# Side-chain swaps in a nanobody against a Leuconostoc kimchii putative acetyltransferase

The binder covers a face of β-strands on this putative acetyltransferase, along with nearby loops and the short helix at the N-terminus. The surface mixes aromatic and aliphatic side chains with exposed acids.

Target sequence, possibly one domain of the protein: MATLLPKSNLYVYYDNNKHIVGFLGEMDSYIAGLFVKKEFQTLGIGTQLINHVKELKNSLTLHVYKKNSKALKVYLKNNFVIDAETFDNETDEIEFSMTWKK

Starting nanobody: QVQLVESGGGLVQAGGSLRLSCAASGFTFDVWRMEWYRQAPGKEREGVASISGDGHGTRYADSVKGRFTISRDNAKNTVYLQMNSLKPEDTAVYYCNVLIPKGGGFRPLYWGQGTQVTVSA

Computed backbone of the complex, before any changes:
């Protein structure tokens, strides 16, 4: 099972005191997670993490729940496009598949 | 509308070969890691092989390594599974899907009908 998934990469954003305030998890160009600490969410850290990975990859993919308006806006602002709509059977929520190509 | 359509299954004697195809549509095919998985009656789903979007990163379950080869043709939006030296233990319904690290490991994202492979002794 685990042998079919490639290795993950973690990209970390630190504040001036060397505390982790955001991170992006990526596996084979798939963004598995993007987190920015609530107190830091208006500072463009998410965009900086996304831009960092864009420098390293020719394309990126992800899923975001349709109801997660904040995350969806971040990805749309960062030139991801909605590619497909899917249903997550575990959460009973609608998700968008999103892609970006260089 | 995302569609994944598996084909190429059939009945074959042990030691034989089959080639499965999965035709994909409704999404940007060449940027997603694709997989084949299988399910035999009364057994849990088993991942078989996966391939990166560009086709260069392949991975295989130990049970099929050296016998099965995954490939893709991004111009045709198709992923393949070449199955050689087939054994009765390979009997299952075979499915393709997009492979992502979600929900504690393996999770099928889209659903096809699968294609039956039956290997007789």

All structures and outcomes here come from computation, with nothing measured experimentally. Numbering runs sequentially along each chain and follows no antibody scheme. Each trial modifies the incumbent, the best design so far, and swaps always refer to binder residues.

## Trial 1

F27→Y in CDR1 joins I100→L and P101→Y in CDR3. If I had to sum up the prediction, it would be: far worse. In the starting design, F27 grazes target D83 and A84, I100 rests against target Y30 and H63, and P101 against target M27 and Y30. The variant has no reliable pose, so the responsible swap cannot be identified.

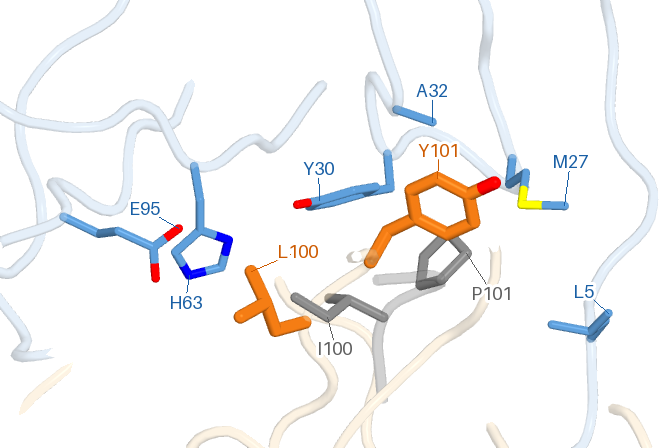
P101→Y and I100→L near target M27, Y30 and H63, with old side chains gray, new ones orange and target residues blue. Throughout, dashed lines are the polar contacts of just the one model drawn; the text counts only contacts that most of the models share.

## Trial 2

S50→N in CDR2, with I100→R and P101→L in CDR3, probably leaves the binder gripping more tightly in the model. N50 keeps serine's hydrogen bond to the target L4 backbone. R100 gives up isoleucine's contact with target Y30 but stays against H63, hydrogen-bonds to Y65 and forms salt bridges with D88 and E95. L101 still meets target M27 and Y30, and its backbone now hydrogen-bonds to Y30.

Binder W32 gains a hydrogen bond to target D83, while binder K102 loses its bridge to D88. Arginine's reach into the acids and leucine's backbone NH, which proline lacks, plausibly both help. All three swaps enter the incumbent.

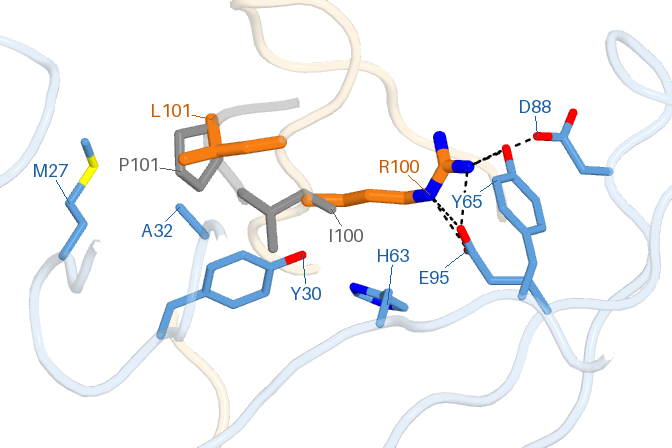
I100→R and P101→L among target Y30, H63, Y65, D88 and E95.

## Trial 3

Evaluated D30→S (CDR1), N50→S (CDR2) and L109→Q (CDR3). Predicted verdict: large loss. D30 pairs with target K101, N50 bonds to the target L4 backbone, and L109 leans on target D88. Serine cannot replace the salt bridge, which may matter, but the variant's placement is too uncertain to tell.

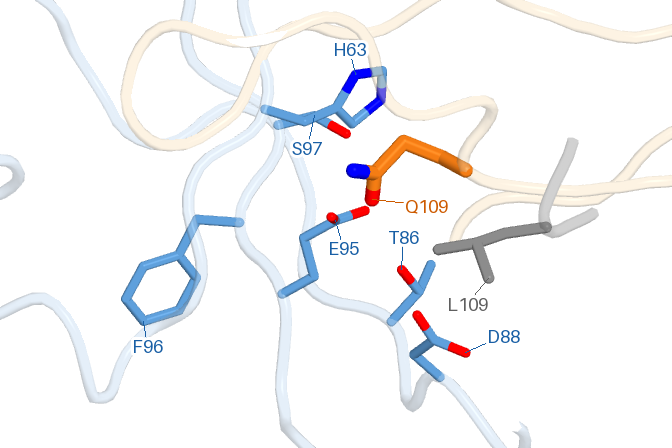
L109→Q overlaid on the earlier pose, near target T86, D88 and E95.

## Trial 4

L99→D and L101→Y, both in CDR3, may leave predicted affinity about level with the incumbent's. D99 only brushes target Y30, where leucine packed. Y101 preserves the contacts with target M27 and Y30, including the backbone hydrogen bond, and extends to A32. Binder K102 gains bridges to target D88 and E90, while binder R33 and R59 lose some packing. Gains and losses may cancel, and the incumbent stays.

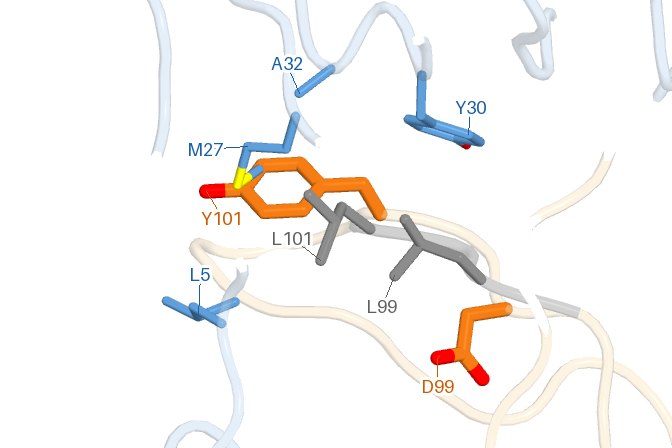
L101→Y and L99→D beside target M27, Y30 and A32.

## Trial 5

For S52→A in CDR2 with R100→I and L109→P in CDR3, my short summary of the prediction is: much worse. S52 hardly reaches target D28, but isoleucine cannot reproduce R100's bridges to target D88 and E95. Proline also constrains the backbone where L109 meets D88. Either could hurt, though no trustworthy pose emerges.

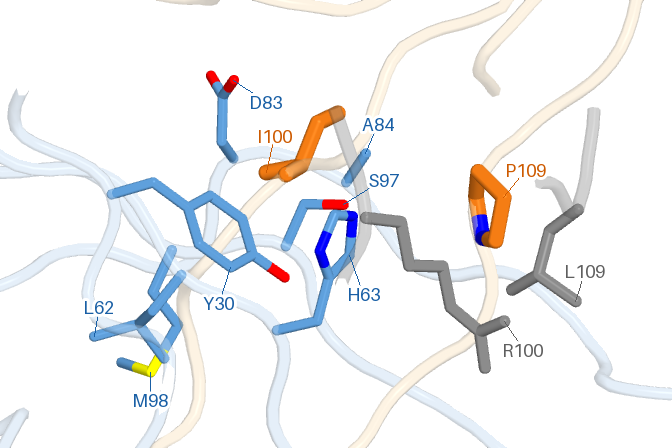
R100→I and L109→P overlaid on the earlier pose, with target Y30, H63 and S97.

## Trial 6

S52→R (CDR2), F106→Y and L109→F (both CDR3) probably loosen predicted binding. R52, like serine, only skims target D28. Y106 trades phenylalanine's contact with target L5 for P6 and a hydrogen bond to D28, while F109 moves from target D88 to H63 and T86. Binder R33 stops packing against P6 and D28, so Y106 may simply be displacing a neighbor.

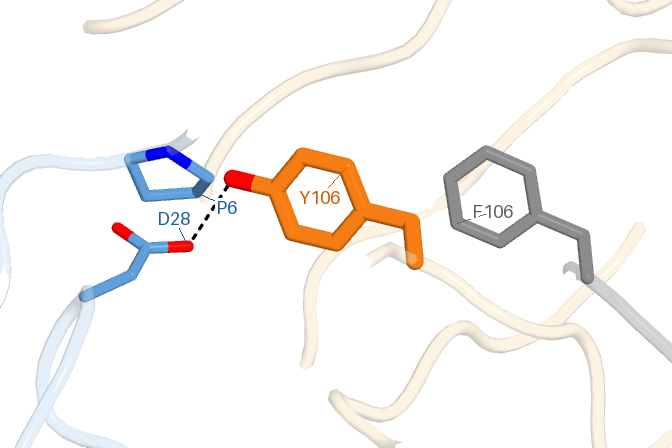
F106→Y near target P6 and D28, with the old binder overlaid on the new pose.

## Trial 7

Evaluated F27→Y (CDR1) and F106→S (CDR3). Predicted verdict: heavy loss. F27 was lightly touching target D83 and F106 lay against target L5. Neither replacement holds a stable contact, and the binder shifts, losing its R59 hydrogen bond to the target L5 backbone. Removing a hydrophobic ring may be costly, but Y27 could also contribute.

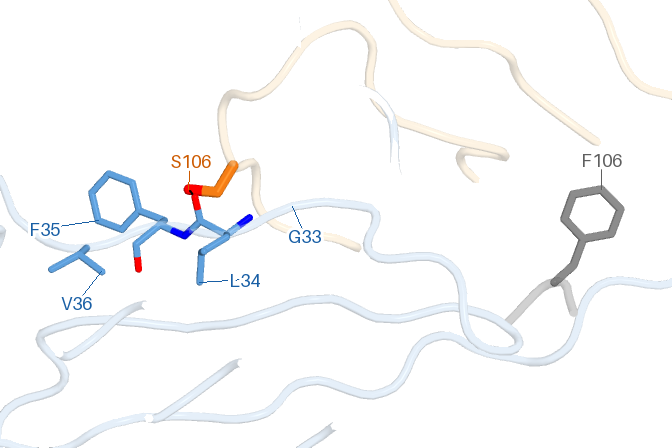
F106→S with target G33, L34, F35 and V36, the old binder overlaid on the new pose.

## Trial 8

F27→M (CDR1), V48→L (framework) and S52→W (CDR2) may make predicted binding far weaker than the incumbent's. The original residues only graze target D83, L4 and D28, respectively, so lost contacts explain little. Tryptophan might crowd the interface or methionine unsettle CDR1, but the model cannot place the variant with confidence.

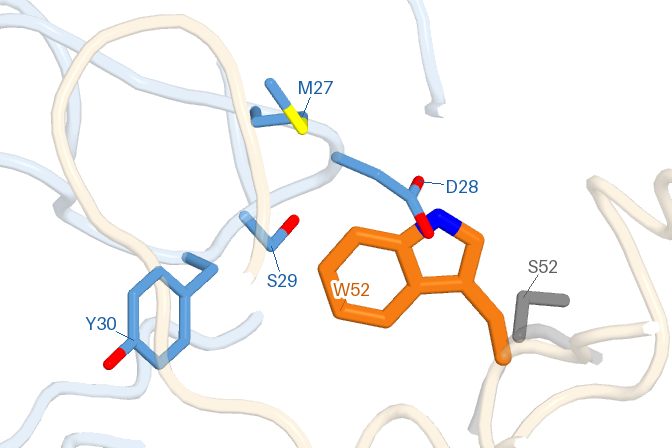
S52→W overlaid on the earlier pose, near target M27, D28 and Y30.

## Trial 9

Framework G47→A with K102→W in CDR3 comes down to one predicted word: worse. A47 settles against target T3 and L4, where glycine made scant contact. W102 keeps lysine's packing on target Y65 and adds a hydrogen bond there, but forfeits the salt bridge to E95. That charge pair may be worth more than the added packing.

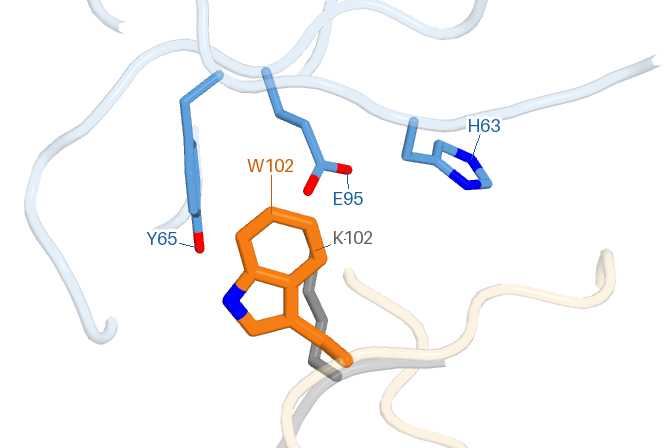
K102→W beside target H63, Y65 and E95.

## Trial 10

G26→Y (CDR1) and K102→Y (CDR3) probably leave the modelled binder holding much less tightly. Y26 stays as marginal to target D83 and A84 as glycine was. Y102 lies against target H63, Y65 and E95, replacing the salt bridge to E95 with a hydrogen bond. A neutral ring may suit this acid less well, and losing glycine may strain CDR1.

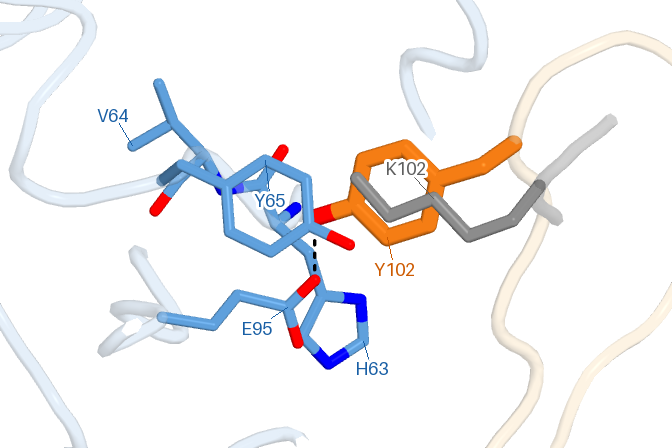
K102→Y among target H63, Y65 and E95.

## Trial 11

Evaluated V31→Y (CDR1), S52→K (CDR2) and L109→R (CDR3). Predicted verdict: large loss. V31 nestles among target S59, T61, T99 and K101, where tyrosine may not fit. The other swaps put positive charges near target D28 and D88, yet the variant finds no dependable pose.

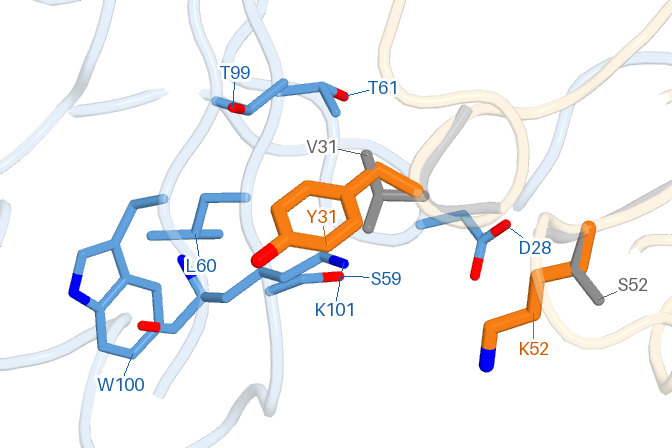
V31→Y and S52→K overlaid on the earlier pose, with target D28, S59, T61, T99 and K101.

## Trial 12

G47→Q (framework) and N50→Q (CDR2) may lower predicted affinity relative to the incumbent. Both glutamines rest on target L4, but Q50 loses the hydrogen bond to its backbone. The extra methylene may carry the amide out of position. Binder R59 also leaves target P6, and new bridges from binder K102 to D88 and E90 evidently do not compensate.

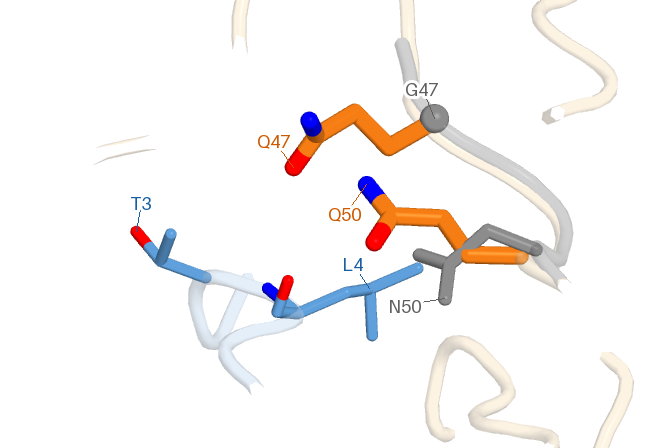
G47→Q and N50→Q by target T3 and L4, with the old binder overlaid on the new pose.

## Trial 13

Framework V48→L with L99→I in CDR3 gets a one-word forecast: better. L48 stays at the fringe of target L4, and I99 only skims target M27, Y30 and H63, whereas leucine packed against Y30. Elsewhere, binder A61 reaches target L4 and F106 reaches M27, while K102 leaves Y65. The swaps' own contacts do not explain the gain, which may come from reseating neighboring residues. Both join the incumbent.

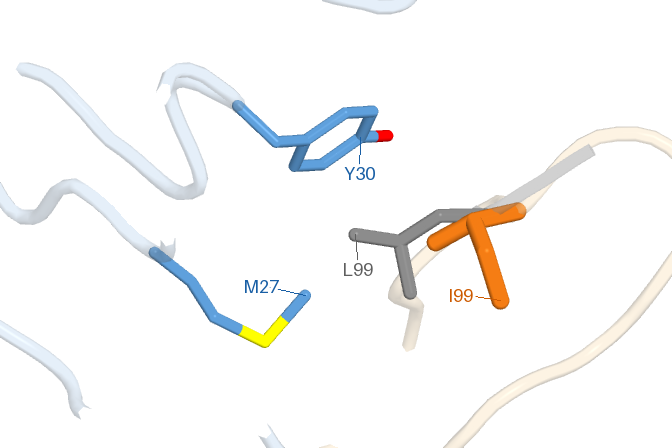
L99→I beside target M27 and Y30.

## Trial 14

N50→S (CDR2), R100→I and L101→P (both CDR3) probably weaken predicted binding greatly. They undo trial 2. S50 loses its hold on the target L4 backbone. I100 packs against target Y30 and H63 but lacks the bonds to Y65, D88 and E95, and P101 loses the backbone hydrogen bond to Y30. This supports the value of the three incumbent residues as a set.

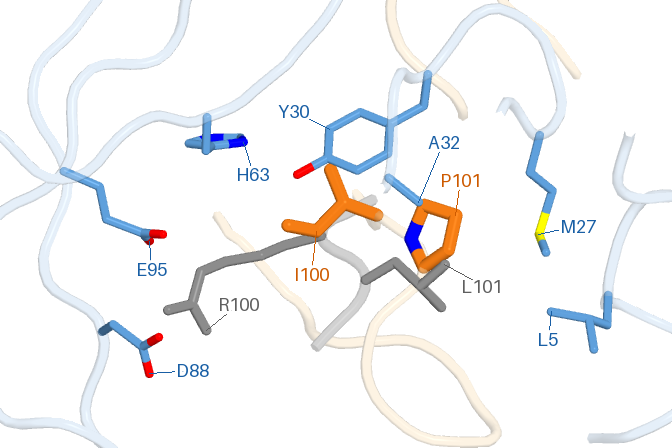
R100→I and L101→P among target Y30, H63, D88 and E95.

## Trial 15

Evaluated V31→N (CDR1), A49→L (framework) and L101→P (CDR3). Predicted verdict: steep loss. Asparagine brings a polar amide to valine's niche by target T61 and T99, leucine adds bulk where A49 scarcely meets target L4, and proline cannot donate a backbone hydrogen bond to target Y30. The pose is too uncertain to separate these possible causes.

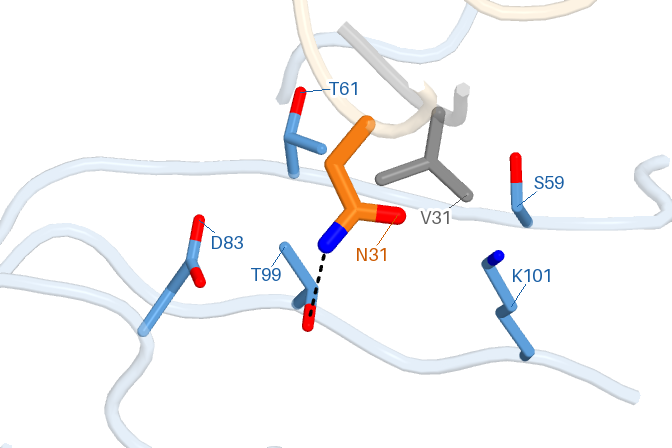
V31→N near target S59, T61, T99 and K101.

## Trial 16

G47→D (framework), L101→I and R107→Y (both CDR3) may leave predicted affinity far below the incumbent's. D47 makes no lasting contact, where glycine grazed target L4. I101 touches target L5 and Y30 but loses the backbone hydrogen bond, perhaps because its branching alters the loop. Y107 gives up arginine's salt bridge to target E90, removing another likely anchor.

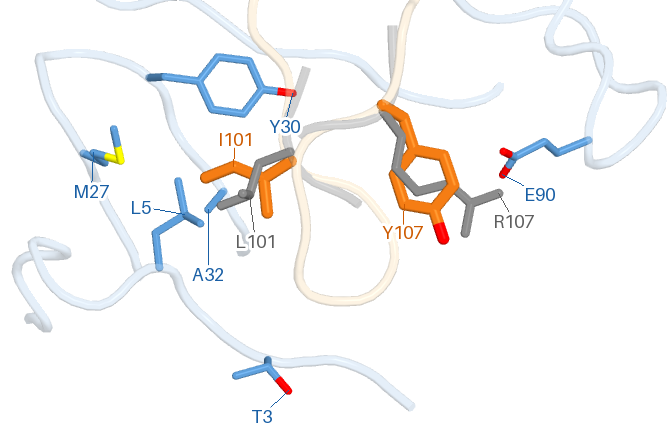
L101→I and R107→Y with target L5, Y30 and E90.

## Trial 17

In a word, the prediction for K102→A and L109→G in CDR3 is: worse. K102 was bridging to target E95, and L109 lay across target T86, D88 and E95. Neither small replacement maintains contact, so the loop probably loses both charge pairing and surface coverage.

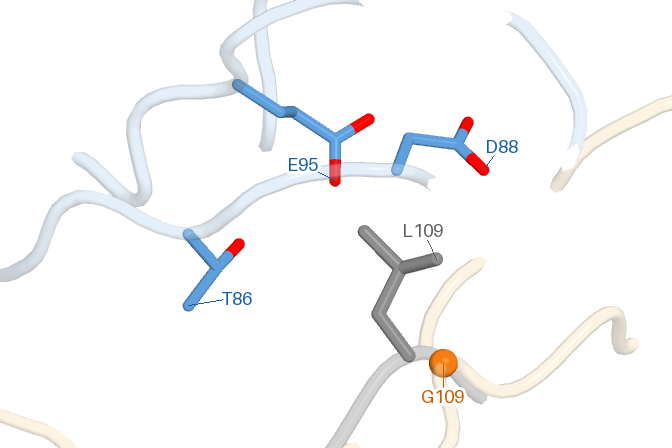
L109→G beside target T86, D88 and E95.

## Trial 18

S52→Y (CDR2), I99→D and R107→H (both CDR3) probably leave the modelled binder far less tightly bound. Serine and isoleucine made only glancing contacts, near target D28 and Y30 respectively, while mostly neutral histidine is a poor substitute for R107 opposite target E90. No credible pose results. Aspartate at 99 was tolerated in trial 4, though in different company.

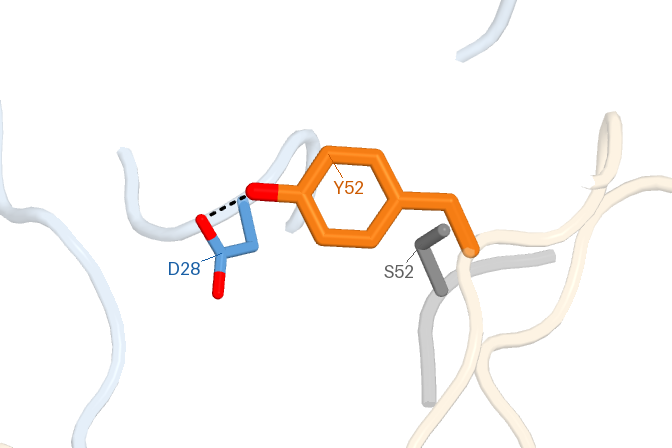
S52→Y near target D28.

## Trial 19

Evaluated L101→P and K102→F in CDR3. Predicted verdict: large loss. P101 packs against target P6, M27 and Y30 without the backbone hydrogen bond. F102 abandons the bridge to target E95 and merely brushes E90. Binder R100 gains hydrogen bonds to target Y30 and H63, but these apparently cannot offset the losses.

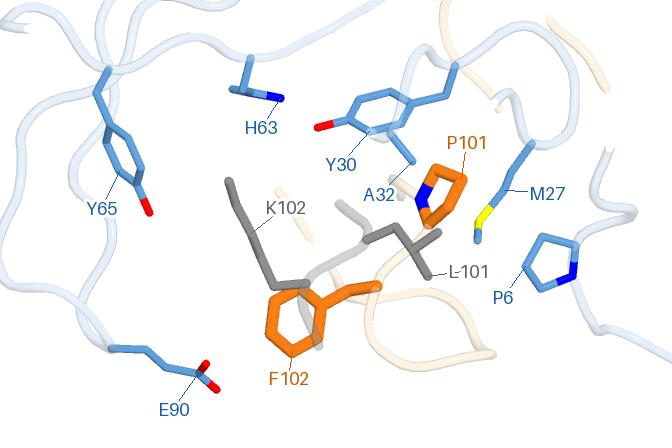
L101→P and K102→F with target P6, M27, Y30 and E90.

## The final design and what the target favors

The best design comes from trial 13 and carries V48→L, S50→N, L99→I, I100→R and P101→L. It has a confidently modelled interface and is predicted to bind far better than the start.

Final nanobody: QVQLVESGGGLVQAGGSLRLSCAASGFTFDVWRMEWYRQAPGKEREGLANISGDGHGTRYADSVKGRFTISRDNAKNTVYLQMNSLKPEDTAVYYCNVIRLKGGGFRPLYWGQGTQVTVSA

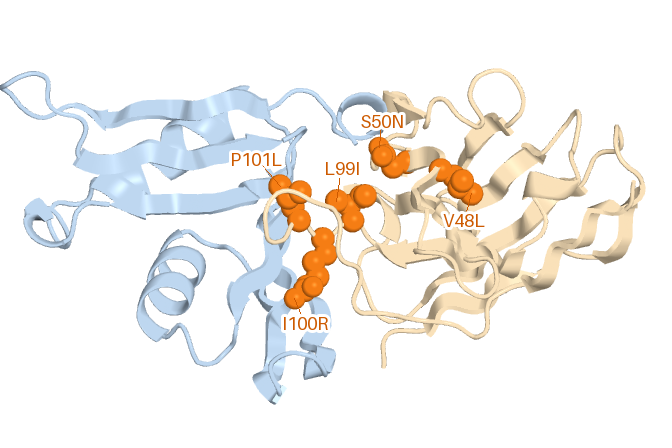
The final complex, with the target pale blue, the binder pale orange and side chains that differ from the start as orange spheres.

The predictions favor positive charge in CDR3 facing target D88, E90 and E95, supplied by R100, K102 and R107. Every variant replacing K102 fares worse, although each includes another swap. Binder position 101 appears to need a hydrophobic residue whose backbone can bond to target Y30. Leucine does this, as does tyrosine in a neutral trial.

On the strands, the modelled interface rests on binder V31 and the ring of W32, flanked by T28 bonding to target D83, D30 pairing with K101, and R33 with D28. Binder L109 and Y110 cover target T86. At the target's N-terminus, the predictions favor backbone hydrogen bonds from binder N50 and R59, with hydrophobic packing from F106 and A61. L48 and I99 seem to help indirectly.

The predictions argue against proline at binder position 101, neutralizing the CDR3 charges, shrinking F106 or L109, and adding bulk at 31 or 52. These warnings remain inferences, since every swap was tested alongside others.